The target was an M18 family aminopeptidase from Pedobacter, or possibly one domain of it. The binder was a 70-residue minibinder with four strands, a helix after them, and many arginines along the chain.

Target sequence: MENIIQQINQKYEGEINHIQKVGKVEISITLNRDVKTADFAQKLQDDLVKIIDELTIVKINIVDADGNLCDTFSSNQ

Starting binder sequence: RSRRRVNVRPATLRIRRGRTFTVEEAYVEEDGDNVWFEFLVRDPKTGRRFPLLWREDRAEERRFLRRFVQ

Folding the sequences together gives this model.
Amino acid sequence: MENIIQQINQKYEGEINHIQKVGKVEISITLNRDVKTADFAQKLQDDLVKIIDELTIVKINIVDADGNLCDTFSSNQ
Amino acid sequence: RSRRRVNVRPATLRIRRGRTFTVEEAYVEEDGDNVWFEFLVRDPKTGRRFPLLWREDRAEERRFLRRFVQ
């Protein structure tokens, strides 16, 4: 999990405020204020095939700078 | 949080990686504006079975389910 978090932080530096582990297989990604959350969520979802193995299930929450949940999805979807 | 089993017929599920699986069982849980499916799938190439977690918009649940129950 921590390796996955570090890879996501590195890949999207400047767009991510912080990432929290909120469960054993669940992370919450809080974005910087000017980031379009729907565009980011789609981009990450497309890139996850390079970051996370298909048998590894990670639930991902996309949160805007005000703390609102904007999207949620599974890494293997 | 209640999870219900959905009666499914064998159907194909394609994931973003481009692979396809046979759906053997499905469970569904509603969570606000989201619907979460837990699919038990089988890889037709290897015969291995494993769970997939799948999100849809709650408004799209019926349309999505038509793929499996018809």
């Amino acid at each position: 999990m921590e390796n996955i978090i570090q890879q996501i932080n590195q890949k999207y530096e400047g767009e991510i405020n912080h990432i929290q582990k909120v469960g054993k297989v669940e992370i919450s990604i809080t974005l910087n204020r000017d980031v379009k959350t729907a565009d980011f969520a789609q981009k990450l979802q497309d890139d996850l095939v390079k970051i996370i193995d298909e048998l590894t299930i990670v639930k991902i929450n996309i949160v805007d700078a005000d703390g609102n949940l904007c999207d949620t999805f599974s890494s293997n979807q | 949080r209640s999870r219900r089993r959905v009666n499914v017929r064998p159907a194909t599920l394609r994931i973003r990686r481009g692979r396809t699986f046979t759906v053997e069982e499905a469970y569904v849980e509603e969570d606000g504006d989201n619907v979460w499916f837990e699919f038990l799938v089988r890889d037709p190439k290897t015969g291995r079975r494993f769970p997939l977690l799948w999100r849809e918009d709650r408004a799209e649940e019926r349309r999505f389910l038509r793929r499996f129950v018809q």

All structures and binding outcomes described here were computed, and only experiments could confirm them. The starting design could not be placed on the target with any assurance, so its contacts could not be read residue by residue. It served as the first incumbent, the design against which the next variant was compared.

**Variant 1: arginine 4 to serine**

This change replaced a long, positively charged side chain with a small polar one in a loop near the start of the binder. Predicted affinity was lower, and the starting design remained the incumbent. Neither version had a dependable modelled position on the target, so there were no contacts to explain the loss.

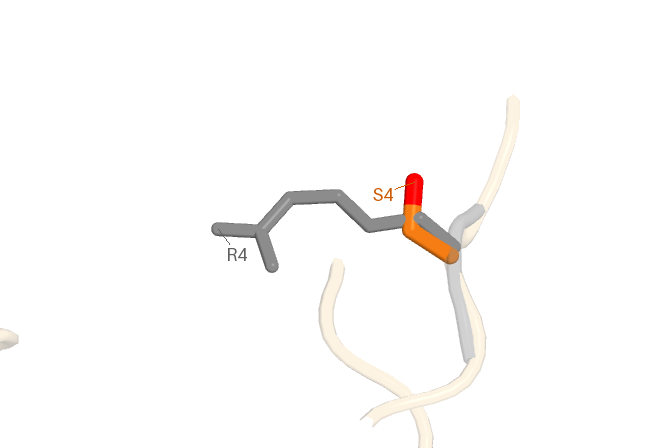
Binder position 4 with the old arginine in gray and the new serine in orange; no target residue, which would be blue, is close enough to be drawn. Dashes in these pictures mark polar contacts in a single prediction; a bond that most other predictions lack is treated as absent in the text.

**Variant 2: alanine 26 to leucine and glutamate 30 to aspartate**

Both changes were in the binder's second strand: one enlarged an apolar side chain, and the other shortened an acidic one while keeping its charge. Predicted affinity was higher, and both changes were carried forward. The complex now had a readable pose, but neither Leu26 nor Asp30 held a steady contact with the target. The contacts therefore do not explain the gain, nor do they show which change mattered.

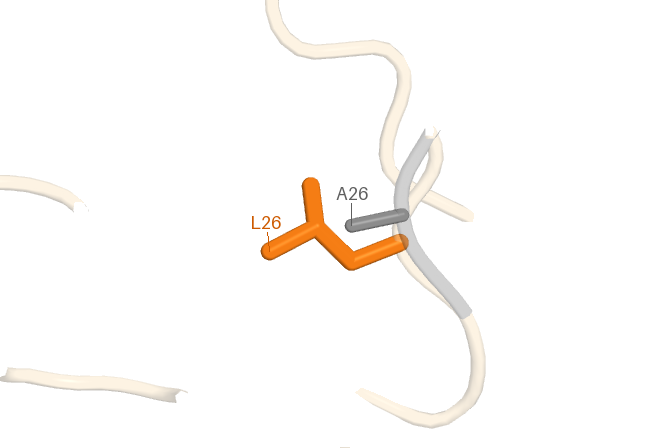
Alanine 26 to leucine on the binder, with no target residue close enough to be drawn.

**Variant 3: arginine 17 to histidine**

This change was in a binder loop. Predicted affinity was lower, and the incumbent stayed in place. In the incumbent, the side chain of Arg17 hydrogen-bonded to the backbone of target Val49 and Ile52, lay against Val49 and Glu54, and formed a salt bridge with Glu54. The histidine version had no reliable pose. Histidine is shorter and usually carries little positive charge, so a weaker attraction to Glu54 may have contributed.

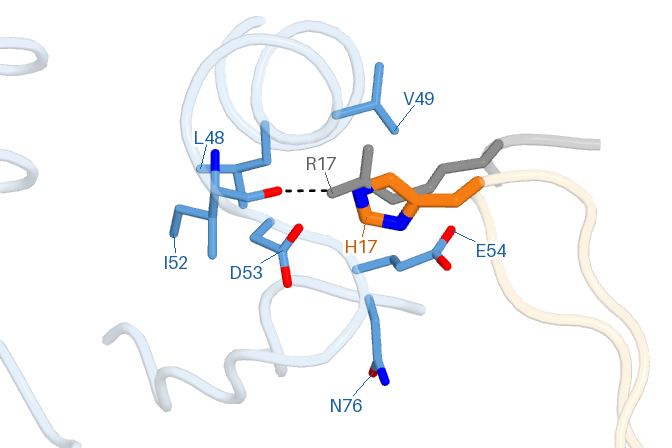
Arginine 17 to histidine on the binder, shown with target Leu48, Val49, Ile52, Asp53, Glu54 and Asn76.

**Variant 4: phenylalanine 50 to alanine and leucine 52 to phenylalanine**

These changes removed an aromatic ring at one position of the fourth strand and introduced one two residues later. Predicted affinity was much lower, so neither change was kept. Phe50 had rested against target Leu55, and Leu52 against Asn76; the variant could not be placed well enough to show what replaced those contacts. Losing the broad apolar surface of Phe50 may have hurt, but the pair does not separate the two effects.

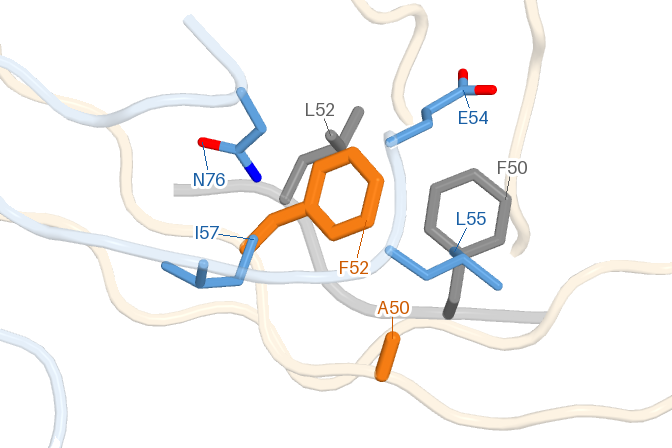
Phenylalanine 50 to alanine and leucine 52 to phenylalanine on the binder, near target Glu54, Leu55, Ile57 and Asn76.

**Variant 5: isoleucine 15 to asparagine**

Here an apolar side chain in the first strand gave way to a polar one. Predicted affinity was much higher, and Asn15 joined the incumbent. Ile15 had only grazed target Glu54, Asn76 and Gln77, and Asn15 likewise made only light contact with Glu54 and Gln77. Elsewhere, Phe50 came to rest on Glu54 and Leu52 on Gln77. A polar side chain probably suits these polar and charged neighbors better than isoleucine did, although the direct contacts alone seem too slight to account for so large a gain.

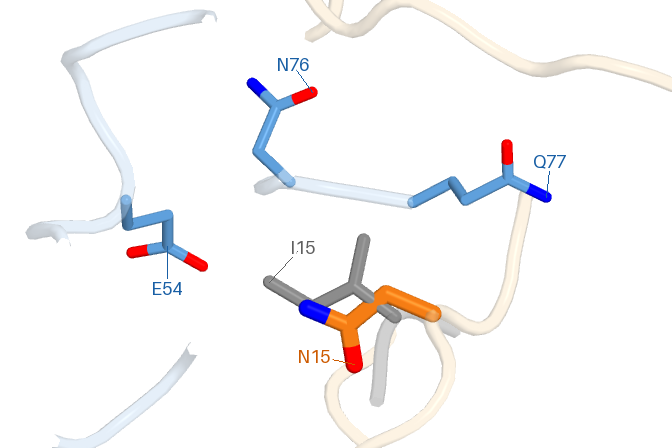
Isoleucine 15 to asparagine on the binder, with target Glu54, Asn76 and Gln77.

**Variant 6: arginine 17 to lysine and phenylalanine 50 to proline**

One change kept a positive charge in the loop, while the other took an aromatic side chain out of the fourth strand. Predicted affinity was much lower, and the incumbent was retained. Arg17 had packed against target Val49, and Phe50 against Glu54 and Leu55. No trustworthy pose remained to reveal the new contacts. Proline offers less surface than phenylalanine, a possible cause, but the share owed to lysine is unknown.

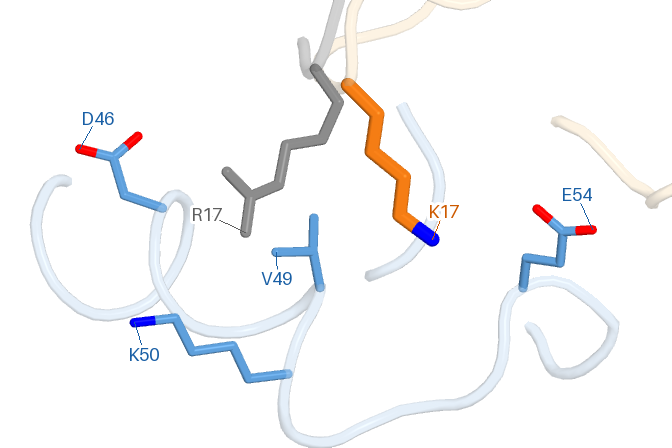
Arginine 17 to lysine on the binder, with target Asp46, Val49, Lys50 and Glu54.

**Variant 7: arginine 19 to glutamate and asparagine 34 to glutamate**

Both changes introduced negative charge, at position 19 in the second strand and position 34 in the third. Predicted affinity was much lower, and neither was carried forward. Arg19 had packed on target Glu54 and formed a salt bridge with it, whereas Asn34 had made only marginal contact with Thr72. The variant's placement was uncertain. Setting glutamate opposite Glu54 would replace attraction with repulsion, a likely contributor, though the changes were not tested apart.

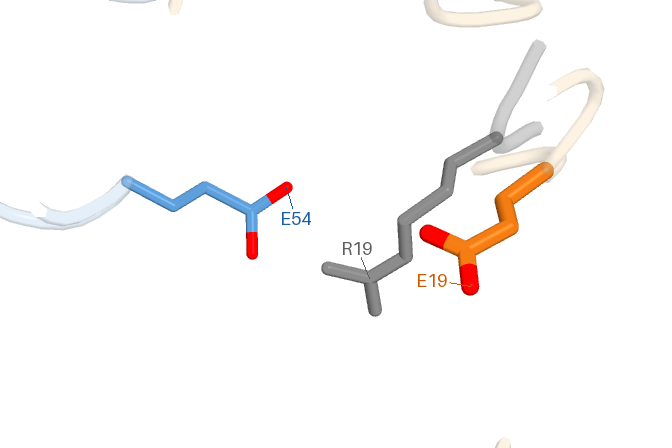
Arginine 19 to glutamate on the binder, with the variant laid onto the earlier design's pose beside target Glu54.

**Variant 8: arginine 16 to glutamate and leucine 52 to tyrosine**

The first change reversed a charge in the loop; the second put a larger, partly polar ring in the fourth strand. Predicted affinity was much lower, and the incumbent was unchanged. Arg16 had paired its charge with target Asp46, packed on Gln45 and Gln77, and shared a backbone-to-backbone hydrogen bond with Gln77. Leu52 had packed on Asn76 and Gln77. With no dependable pose for the variant, the new contacts were unknown, but glutamate near Asp46 would be expected to repel it.

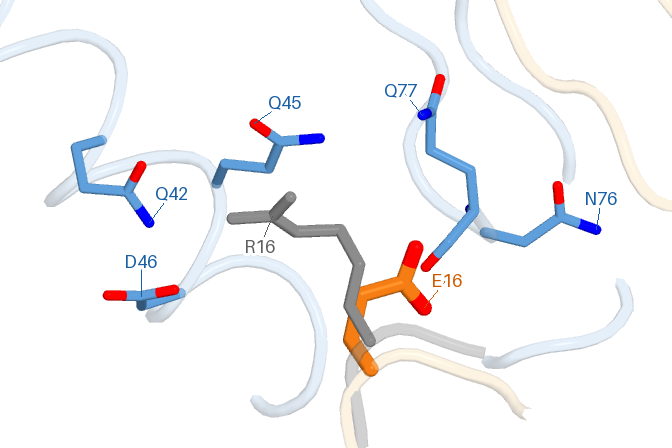
Arginine 16 to glutamate on the binder, with the variant laid onto the earlier design's pose near target Gln42, Gln45, Asp46, Asn76 and Gln77.

**Variant 9: arginine 16 to asparagine and leucine 52 to histidine**

Both new side chains were polar, and the one at position 16 was neutral. Predicted affinity was much lower, leaving the incumbent as it was. At stake were the same Arg16 contacts with target Gln45, Asp46 and Gln77, and the packing of Leu52 on Asn76 and Gln77. The altered binder could not be positioned with confidence. Asparagine cannot supply the charge that paired with Asp46, which may explain part of the loss.

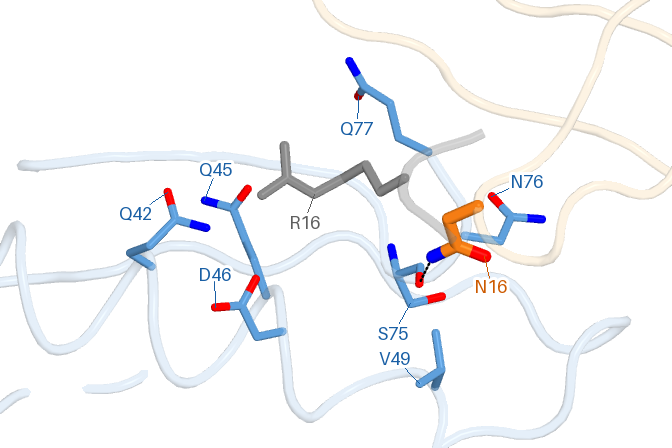
Arginine 16 to asparagine on the binder, with target Gln42, Gln45, Asp46, Val49, Ser75, Asn76 and Gln77.

**Variant 10: arginine 16 to serine and arginine 55 to tryptophan**

Two positive charges were removed, one from the loop and one from the fourth strand. Predicted affinity was much lower, and both arginines stayed. Arg16 had its salt bridge to target Asp46 and its contacts with Gln45 and Gln77. The side chain of Arg55 formed a salt bridge with Asp71, hydrogen-bonded to the backbone of Thr72 and packed on Thr72, while its backbone hydrogen-bonded to Gln77. The variant gave no clear pose; losing both charge pairings is a plausible reason.

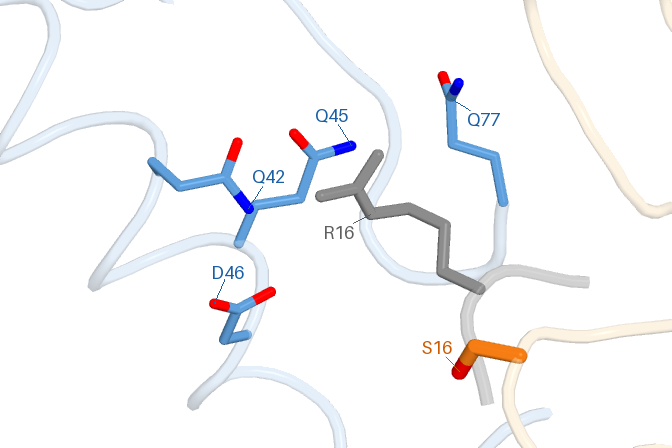
Arginine 16 to serine on the binder, with the variant laid onto the earlier design's pose near target Gln42, Gln45, Asp46 and Gln77.

**Variant 11: arginine 16 to histidine and arginine 17 to valine**

These changes altered two neighboring loop arginines. Predicted affinity was much lower, and neither change was adopted. Arg16 had engaged target Gln45, Asp46 and Gln77, and Arg17 had packed on Val49. The new contacts could not be judged from the unreliable pose. The reduced positive charge beside Asp46 may have mattered, but valine's separate effect cannot be told.

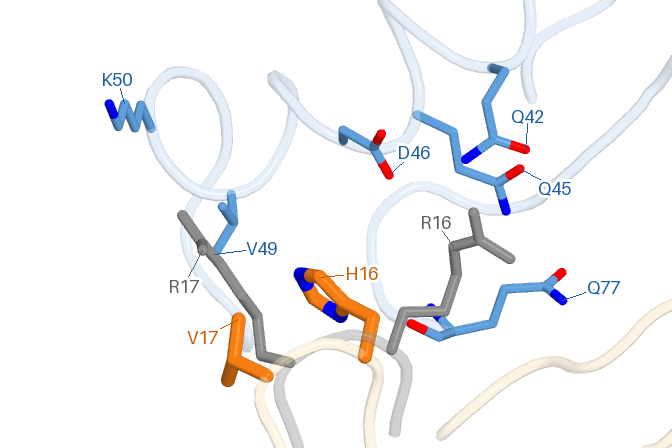
Arginine 16 to histidine and arginine 17 to valine on the binder, near target Gln42, Gln45, Asp46, Val49, Lys50 and Gln77.

**Variant 12: arginine 16 to glutamine and proline 51 to glycine**

The loop lost a charge but kept a fairly long polar side chain, while the fourth strand lost the side chain of Pro51. Predicted affinity was much lower, and the incumbent held. Besides the Arg16 contacts with target Gln45, Asp46 and Gln77, the incumbent had Pro51 packed on Ile57, with its backbone hydrogen-bonded to Asn76. The variant had no settled pose. Glycine has no side chain to cover Ile57, one possible factor alongside the lost charge.

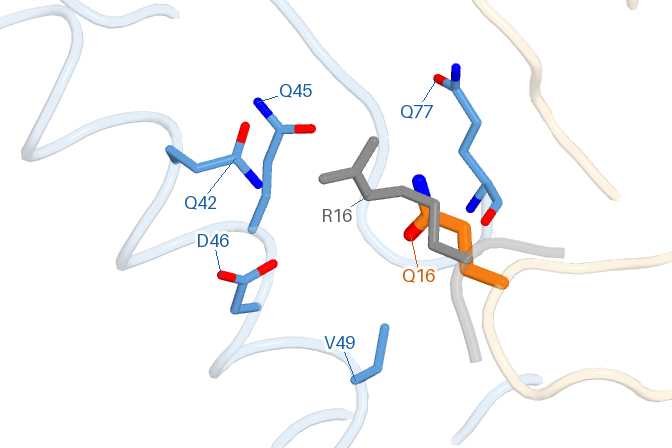
Arginine 16 to glutamine on the binder, with target Gln42, Gln45, Asp46, Val49 and Gln77.

**Variant 13: arginine 16 to glutamine and arginine 55 to isoleucine**

Glutamine 16 was now paired with an apolar residue at position 55. Predicted affinity was lower, and the incumbent was kept. This time the pose was readable. Gln16 hydrogen-bonded to target Gln45 and kept its packing and backbone hydrogen bond with Gln77, but the salt bridge to Asp46 was gone. Ile55 packed on Lys59, Thr72, Phe73 and Ser74 and retained its backbone hydrogen bond to Gln77, yet lost the pairing with Asp71. Binder Asp31 gained a salt bridge with Lys59, while Trp36 lost its packing on Thr72 and Phe73. The new packing apparently did not repay the lost charge pairings.

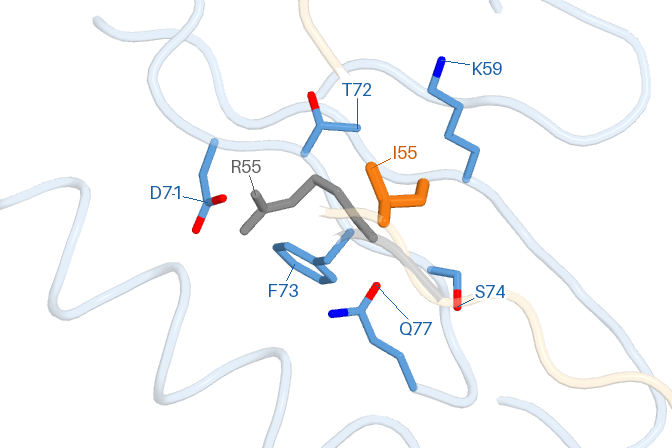
Arginine 55 to isoleucine on the binder, with target Lys59, Asp71, Thr72, Phe73, Ser74 and Gln77.

**Variant 14: valine 6 to phenylalanine and tryptophan 54 to tyrosine**

One change enlarged an apolar loop residue; the other exchanged one aromatic residue for a smaller one in the fourth strand. Predicted affinity was much lower, so both original residues remained. Val6 had no steady target contact, while Trp54 had packed on target Gln77. The variant could not be placed securely. Tyrosine's smaller surface might cover Gln77 less well, but Phe6 could equally have contributed.

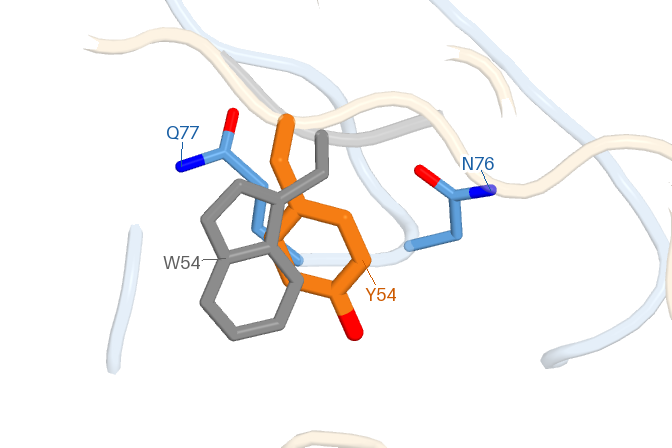
Tryptophan 54 to tyrosine on the binder, with target Asn76 and Gln77.

**Variant 15: arginine 55 to glutamate**

This single change reversed the charge at position 55. Predicted affinity was much lower, and Arg55 was retained. Glu55 still packed on target Thr72 and kept its backbone hydrogen bond to Gln77, but the side-chain hydrogen bond to the Thr72 backbone was lost. Its negative charge now sat close to Asp71, where arginine had formed a salt bridge. Repulsion in place of attraction is the likely reason for the drop.

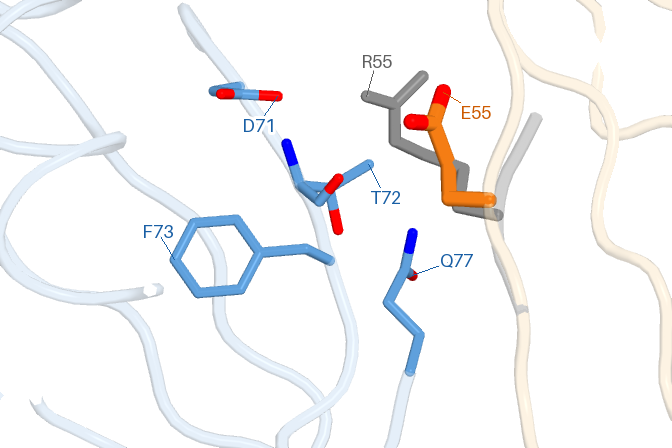
Arginine 55 to glutamate on the binder, with target Asp71, Thr72, Phe73 and Gln77.

**Variant 16: leucine 13 to isoleucine and glutamate 61 to arginine**

The first change kept an apolar side chain in the first strand; the second reversed a charge in the helix. Predicted affinity was higher, and both changes entered the incumbent. None of the old or new side chains held a steady target contact. Elsewhere, Arg55 gained packing on target Phe73, while Leu52 lost its packing on Asn76. These mixed shifts do not explain the gain or assign it to either change.

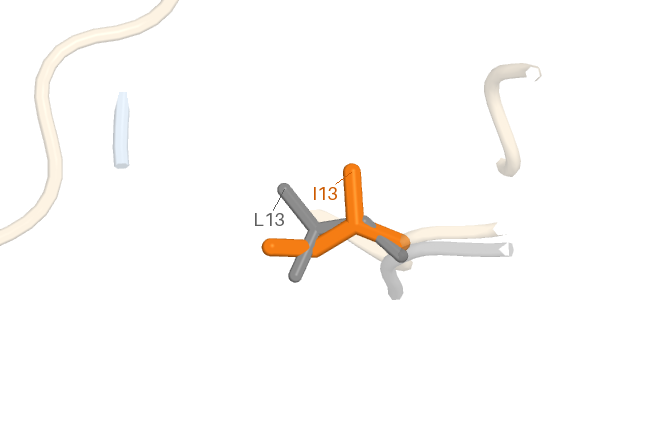
Leucine 13 to isoleucine on the binder, with no target residue close enough to be drawn.

**Variant 17: phenylalanine 21 to leucine and leucine 53 to isoleucine**

Both changes kept apolar character, with a smaller side chain at position 21 and a branched side chain of equal size at 53. Predicted affinity was higher, and both were adopted. Position 21 still only skimmed target Glu54. Position 53 still packed on Ile57 and Ser74, with backbone hydrogen bonds to Ser74 and Asn76. Leu52 shifted its packing from Gln77 to Asn76, and Arg55 no longer packed on Phe73. The contacts leave the improvement unexplained.

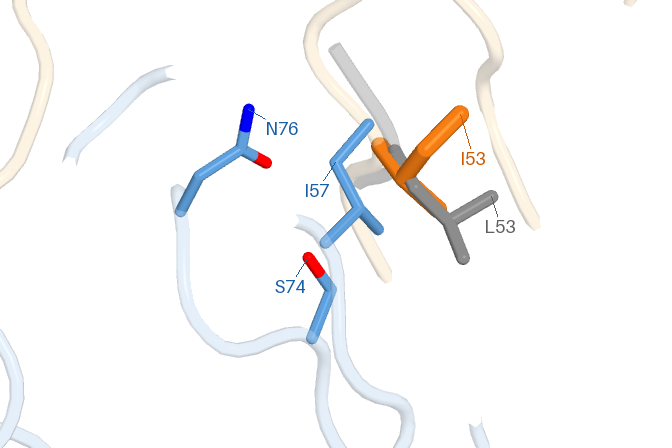
Leucine 53 to isoleucine on the binder, with target Ile57, Ser74 and Asn76.

**The resulting design and what the target favored**

Variant 17 was the overall best, with much higher predicted affinity than the starting design and a confidently modelled interface. It carried Leu26, Asp30, Asn15, Ile13, Arg61, Leu21 and Ile53.

Final binder sequence: RSRRRVNVRPATIRNRRGRTLTVEELYVEDDGDNVWFEFLVRDPKTGRRFPLIWREDRAERRRFLRRFVQ

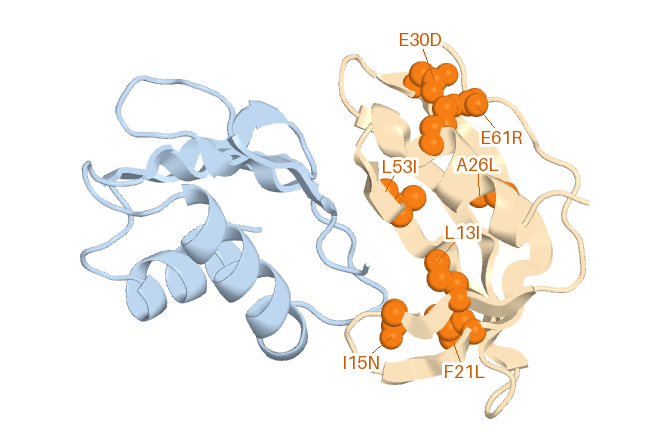
The whole final complex, with the target in pale blue, the binder in pale orange, and the side chains that differ from the start as orange spheres.

The predictions favored positive charge facing the target's acidic residues. Arg16 faced Asp46, Arg19 faced Glu54, and Arg55 faced Asp71. Glutamate at 55, tested alone, was strongly unfavorable; glutamate at 16 or 19 also accompanied large losses, but always with a second change. Every replacement of Arg16 was likewise tested in a pair, so its own importance remains probable rather than isolated. At position 17, arginine was favored over histidine in a direct test, while lysine and valine were tried only in losing pairs.

At position 15, polar asparagine was clearly favored over isoleucine, and in the final model it hydrogen-bonded to Glu54.

The fourth strand supplied much of the remaining surface. Phe50 covered Glu54 and Leu55, Pro51 covered Ile57, Leu52 met Asn76, and Trp54 lay on Gln77. The predictions favored keeping a broad aromatic at 50, proline at 51, compact apolar leucine at 52 and tryptophan at 54, though their replacements were never tested alone. Position 53 accepted either leucine or isoleucine, with the pair containing isoleucine predicted to be better. In the third strand, Trp36 packed on Lys59, Thr72 and Phe73, but it was never changed.

What the predictions most clearly advised against was negative charge beside Asp71, and, with less certainty, beside Asp46 or Glu54. Gains also came from changes that barely met the target, so direct contacts do not tell the whole story.